# Minibinder edits against a GXWXG domain-containing protein from Hypocreales

Target sequence: MSSPEETWINFMKQSGTIPPKEAAAVFSALKPIKPEFLTRGHGEWKGNHVNTGHPASKKLQDMNWVGKTFCSIEHVHPVVVKDQDGQRKPNLDWGGARLREVKYEDTVTAAMIYDNFAIIDLFHYVSEDMVAGIMDSKEFNKDGTFYFYLSRLS

Starting binder: GLEDVSAEELRELIRMLADGKGAEAAAERIQELLADEQQASQSQEEVSEALAKLRRGVTDEELEAMSLEELRKFIRLIRAWAWLYLTFVKN

All structures and binding outcomes here were predicted by a model, and experiments might show otherwise.

## Step 1: Q42T, L84R and F88I

These edits made the binder far less likely to bind, by the model, and were dropped. No reliable pose emerged. Originally, loop residue Q42 hydrogen-bonded to target D93. In helix 5, L84 lay against target W94, F117, I119 and F140, and F88 against target H54, A56, M135 and F140. Burying arginine's charge and removing an aromatic ring could both be costly, but neither was tested alone.

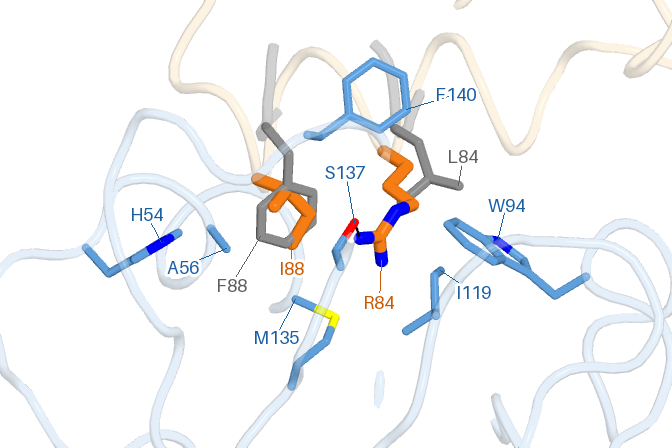
F88I and L84R beside target H54, W94, I119, M135 and F140, with old side chains gray, new ones orange and target residues blue. Here and below, any dashes link polar atoms that lie close in one sampled model; the text counts only contacts that most of the models share.

## Step 2: Q42N

Predicted binding was about the same, and Q42 stayed. The shorter asparagine lost the hydrogen bond to target D93 and only grazed L92 and D93, suggesting that the bond contributed little.

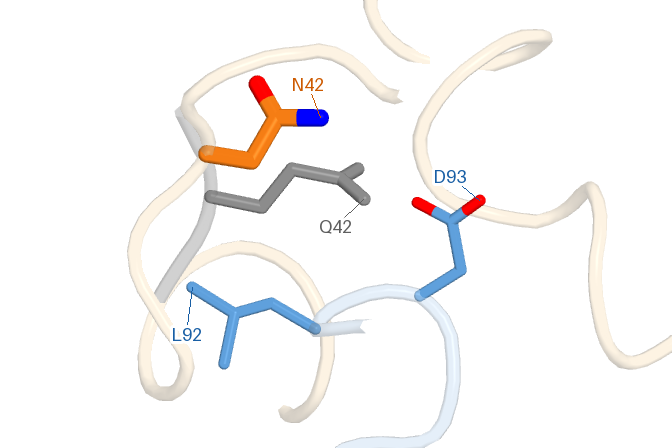
Q42N beside target L92 and D93.

## Step 3: N91Q

The model rated this variant about as likely to bind, so it was not kept. At the binder's C-terminus, glutamine preserved the hydrogen bond to target D143 but lost asparagine's contact with target P55. Either amide seemed adequate.

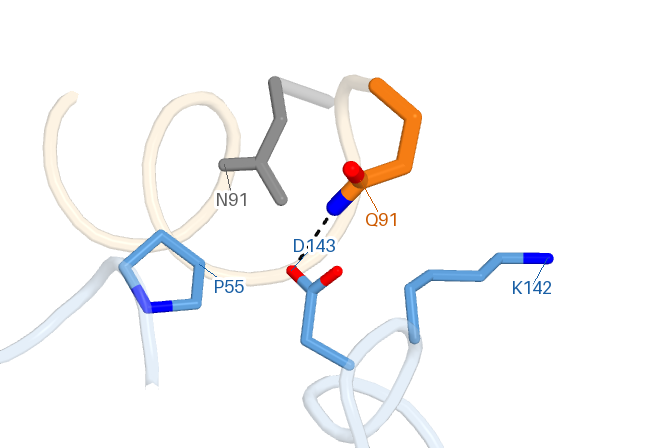
N91Q beside target P55, K142 and D143.

## Step 4: A40G

Binding became more likely, by the model, and this variant became the working design. The loop alanine had made no consistent contact, whereas the glycine backbone hydrogen-bonded to target N91 and D93. Binder Q39 also switched from resting against target N91 to hydrogen-bonding with it. Glycine's flexibility may have let the loop settle closer.

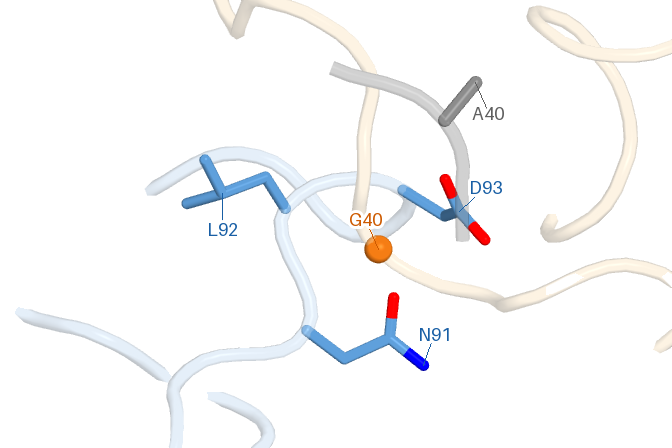
A40G beside target N91, L92 and D93, with the old binder laid onto the new pose.

## Step 5: G40H, Q42L and V89E

This combination was predicted to be less likely to bind and was discarded. H40 lost glycine's backbone hydrogen bonds, while L42 remained marginal. In helix 5, E89 lay against target K142 instead of F140.

Binder R79 gained a salt bridge to target D93, and binder F88 reached target F146. However, the binder lost the Q39 hydrogen bond to target N91, the V47 contact with target D93 and the F88 backbone bond to target K142. These losses may have outweighed the gains, though no single edit could be blamed.

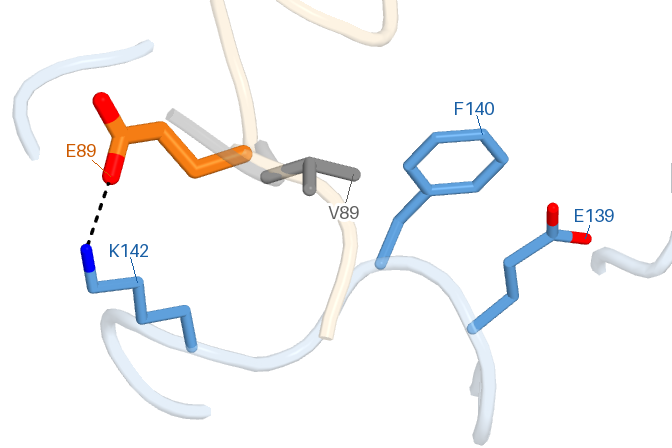
V89E beside target E139, F140 and K142.

## Step 6: Q42N

On the G40 background, this edit left the modelled chance of binding essentially unchanged and was set aside. Glutamine now only skimmed target L92 and D93, as did asparagine, so there was little to lose.

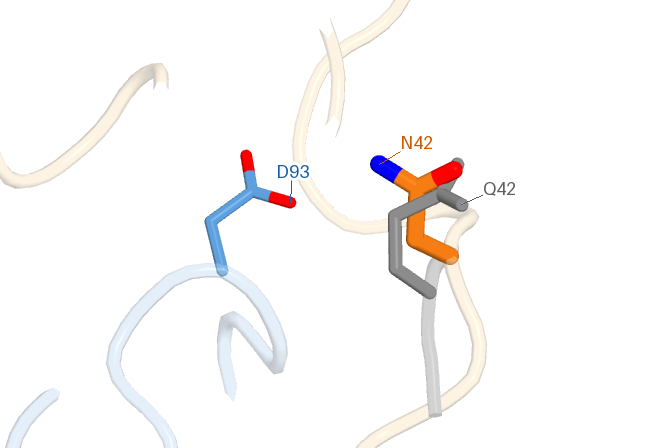
Q42N beside target D93.

## Step 7: F88D

The model judged the binder less likely to bind, and F88 was retained. Aspartate touched target F140 and K142 and hydrogen-bonded to the backbone of N141 and K142, but gave up the ring's contacts with target H54, A56 and M135. Binder A80 gained contact with target F117, while binder V89 lost F140. Polar bonds probably could not replace the aromatic packing, especially with the new negative charge close to target D143.

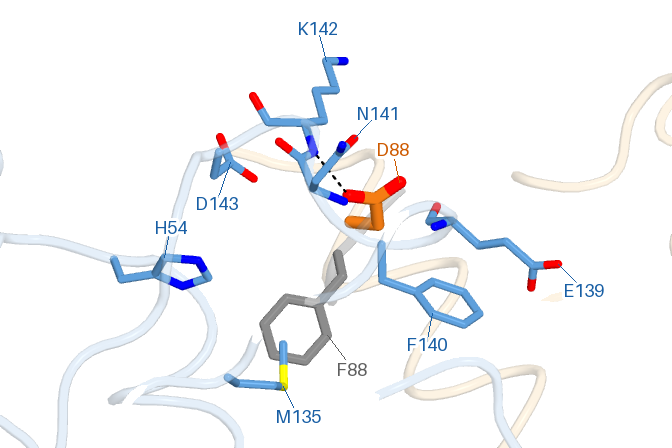
F88D beside target H54, M135, F140, N141, K142 and D143.

## Step 8: Y85W

The prediction hardly moved, and Y85 remained. Both rings at this helix 5 position only brushed target F140, so the larger one found no extra packing.

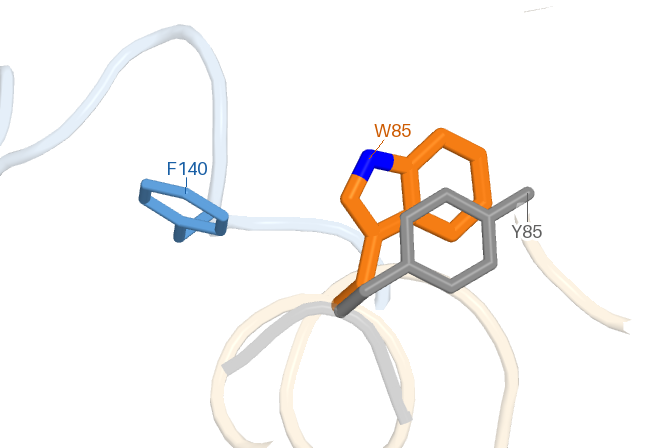
Y85W beside target F140.

## Step 9: W81Q

With this edit the binder was more likely to bind, by the model, and it was carried forward. The helix 5 tryptophan had rested on target F117, whereas glutamine made only glancing contact with F117, E139 and F140. The contacts did not explain the gain, though the large ring was evidently dispensable.

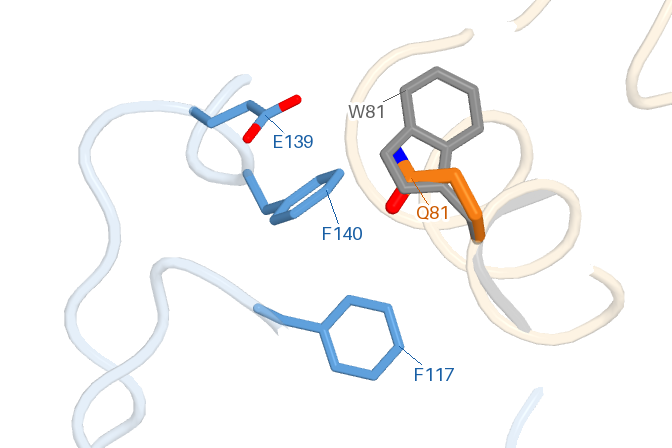
W81Q beside target F117, E139 and F140.

## Step 10: Q44E, S48N and A80G

Together these made no appreciable difference to predicted binding, and the working design stood. In helix 3, E44 traded contact with target G95 for L92 and a hydrogen bond to H75, while N48 kept serine's bond to target N116. In helix 5, G80 replaced alanine's packing on target D93, W94 and F117 with a backbone bond to W94.

Elsewhere, binder V47 met target L92, binder Q81 met target F117, and binder R79 formed a salt bridge with target D93. Gains and losses may have cancelled.

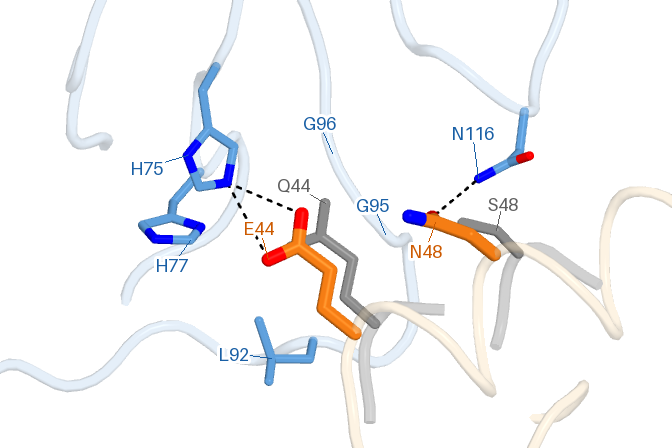
Q44E and S48N beside target H75, H77, L92, G95 and N116.

## Step 11: Y85F

By the model, binding was about as likely as before, so tyrosine stayed. Phenylalanine made the same faint contact with target F140, suggesting that the hydroxyl did little at the interface.

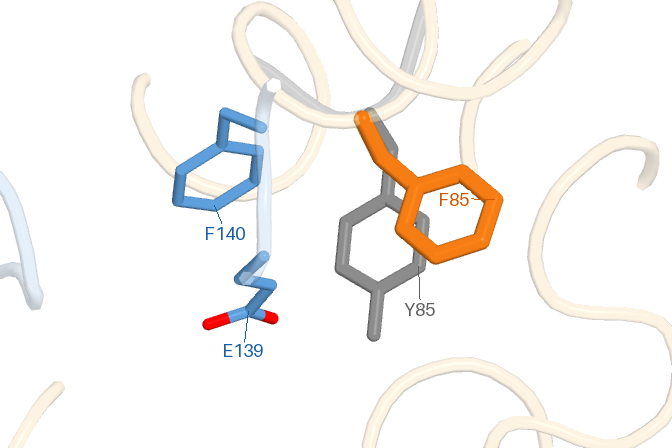
Y85F beside target E139 and F140.

## Step 12: Q39A, Q44E and L51F

The model found this variant more likely to bind, and all three edits entered the working design. A39 gave up glutamine's hydrogen bonds to target N91 and the M63 backbone, and merely grazed D93. E44 kept the contact with target G95 and added a hydrogen bond to H75, despite lying near the like-charged D115. In helix 3, F51 covered target N116 and F117 as leucine had, while binder S48 lost its bond to N116.

The histidine bond or aromatic packing on target F117 could have helped, but no variant isolated either, and Q44E had brought no net gain in the step 10 combination.

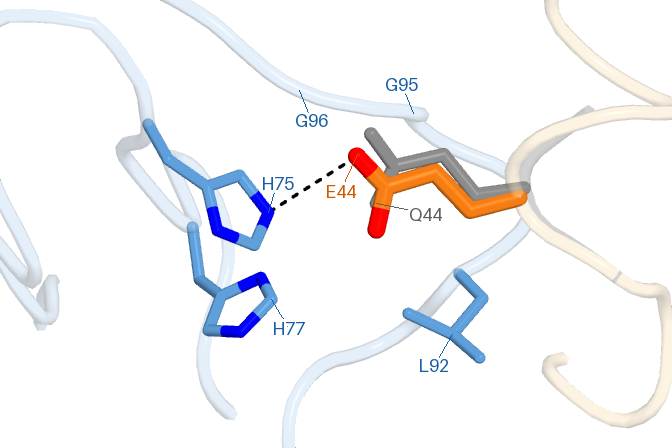
Q44E beside target H75, H77, L92 and G95.

## Step 13: W83G

The predicted likelihood of binding fell sharply, and the edit was rejected. The model could no longer place the binder with confidence. The helix 5 tryptophan had spanned target K59, L60, M63 and W94, a largely nonpolar surface suited to a broad ring. Glycine removed that packing and may also have weakened the helix.

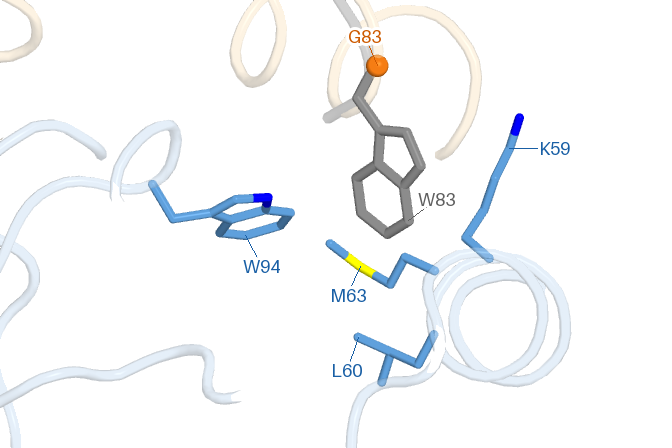
W83G beside target K59, L60, M63 and W94.

## Step 14: V89D

This variant was about as likely to bind, by the model, and was not adopted. Aspartate left target F140 for K142 and D143, making a backbone hydrogen bond to D143 but bringing like charges together. Binder Y85 picked up target F140, binder K90 met target E139, and binder N91 bonded to the backbone of target K138. This rearrangement perhaps offset the loss of valine.

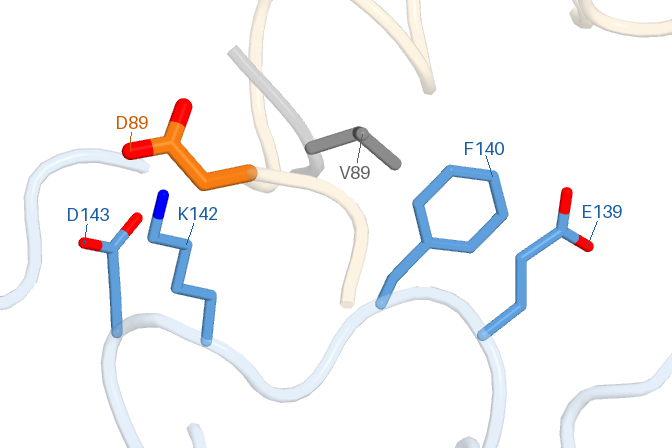
V89D beside target E139, F140, K142 and D143.

## Step 15: G40T, S48Y and F51L

The modelled outcome was much the same, and none of these edits was kept. T40 lost glycine's backbone bond to target D93, Y48 only skirted target D115 and N116, and L51 held the same partners as phenylalanine. Binder E44 gained a hydrogen bond to target H77 and contact with L92, and moved clear of D115, which may have compensated. Neither G40 nor F51 appeared essential in this combination.

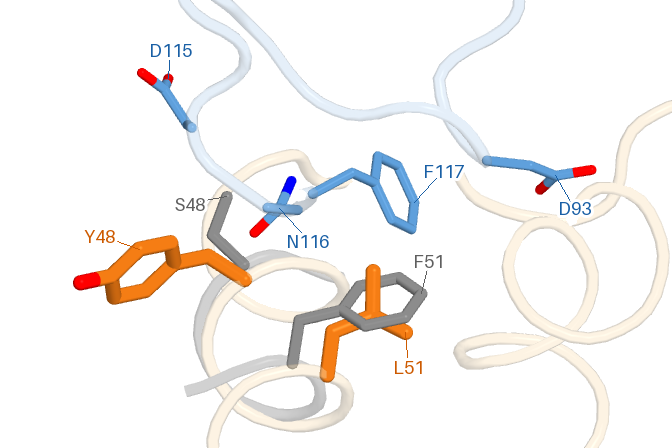
F51L and S48Y beside target D93, D115, N116 and F117.

## Step 16: V47W, F51M and W83V

The model made this variant far less likely to bind, and it was abandoned. Without a dependable pose, new contacts could not be read. Binder V47 had rested on target D93, and binder F51 on target N116 and F117. Losing W83 was a plausible cause given step 13, although crowding by W47 or the change to M51 might have contributed.

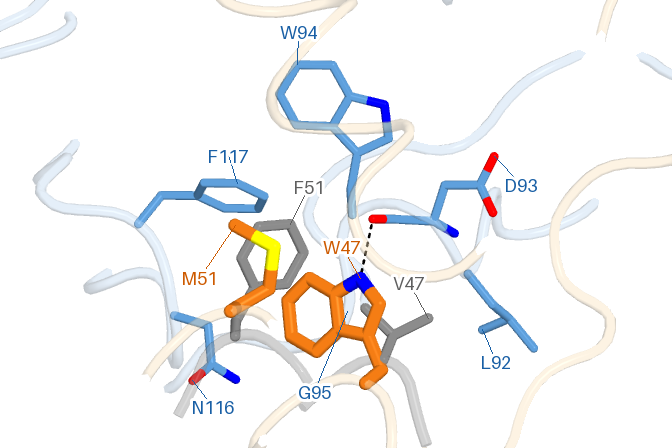
V47W and F51M beside target L92, D93, W94, N116 and F117.

## Step 17: V47Y

Binding was less likely, by the model, so V47 stayed. Tyrosine kept the contact with target D93, hydrogen-bonded to it and also reached L92. Meanwhile, binder E44 lost its packing on target G95 and its closeness to D115. The bulky ring may have shifted helix 3, costing more than the new bond supplied.

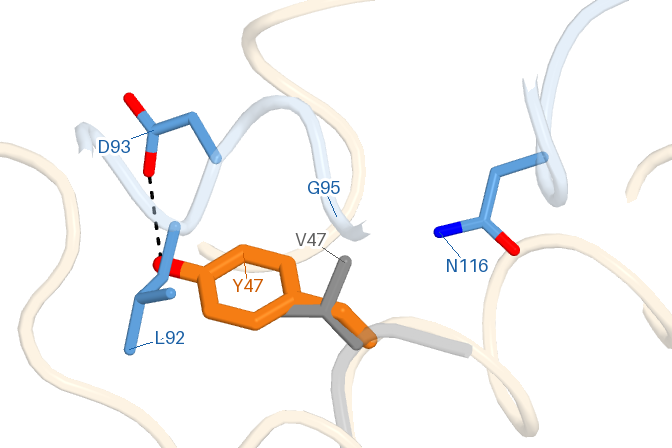
V47Y beside target L92, D93, G95 and N116.

## Step 18: L86I

Predicted binding stayed level, and L86 was kept. Both isomers at this helix 5 position scarcely reached target K59, so their different branching seemed to matter little.

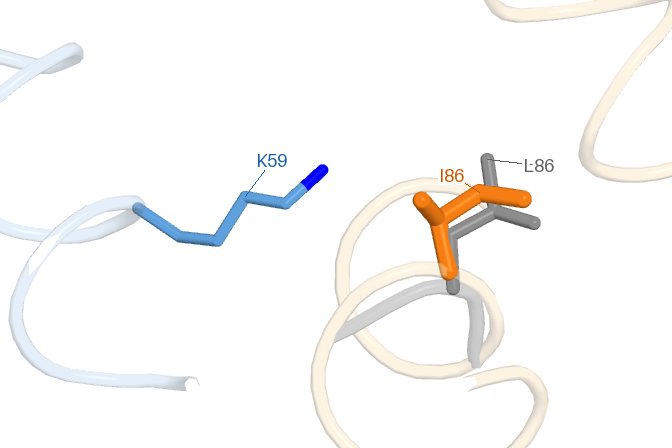
L86I beside target K59.

## Final design

The best design came from step 12 and carried Q39A, A40G, Q44E, L51F and W81Q. By the model, it was far more likely to bind than the starting binder, and its interface was predicted with confidence.

Final sequence: GLEDVSAEELRELIRMLADGKGAEAAAERIQELLADEQAGSQSEEEVSEAFAKLRRGVTDEELEAMSLEELRKFIRLIRAQAWLYLTFVKN

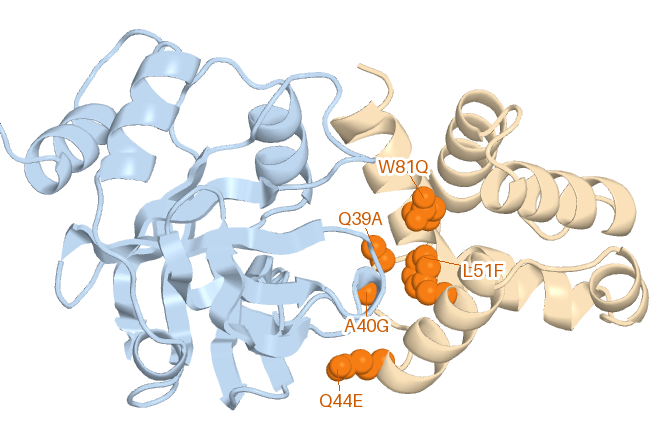
The final complex, with the target pale blue, the binder pale orange and side chains that differ from the start as orange spheres.

## What the target wants

The predictions favored a nonpolar face on binder helix 5. The clearest needs were a broad ring at W83, against target K59, L60, M63 and W94, and an aromatic at F88, against target H54, A56, M135 and F140. Between them, binder L84 filled a hydrophobic patch around target W94, F117, I119 and F140, though it was never changed alone. Binder A80 and T87 extended this face.

Around that core, the model favored a flexible glycine at binder position 40 and a compact valine at 47, both near target D93, and glutamine over tryptophan at 81. Binder E44 bonding to target H75 and binder F51 covering target F117 belonged to the best design, with their separate contributions unresolved. Binder positions 42, 85, 86 and 91 tolerated conservative swaps.

The predictions argued against shrinking binder W83, placing an acid at 88 or adding bulk at 47, and more tentatively against a charge at 84. Extra hydrogen bonds did not help when they came at the cost of existing packing.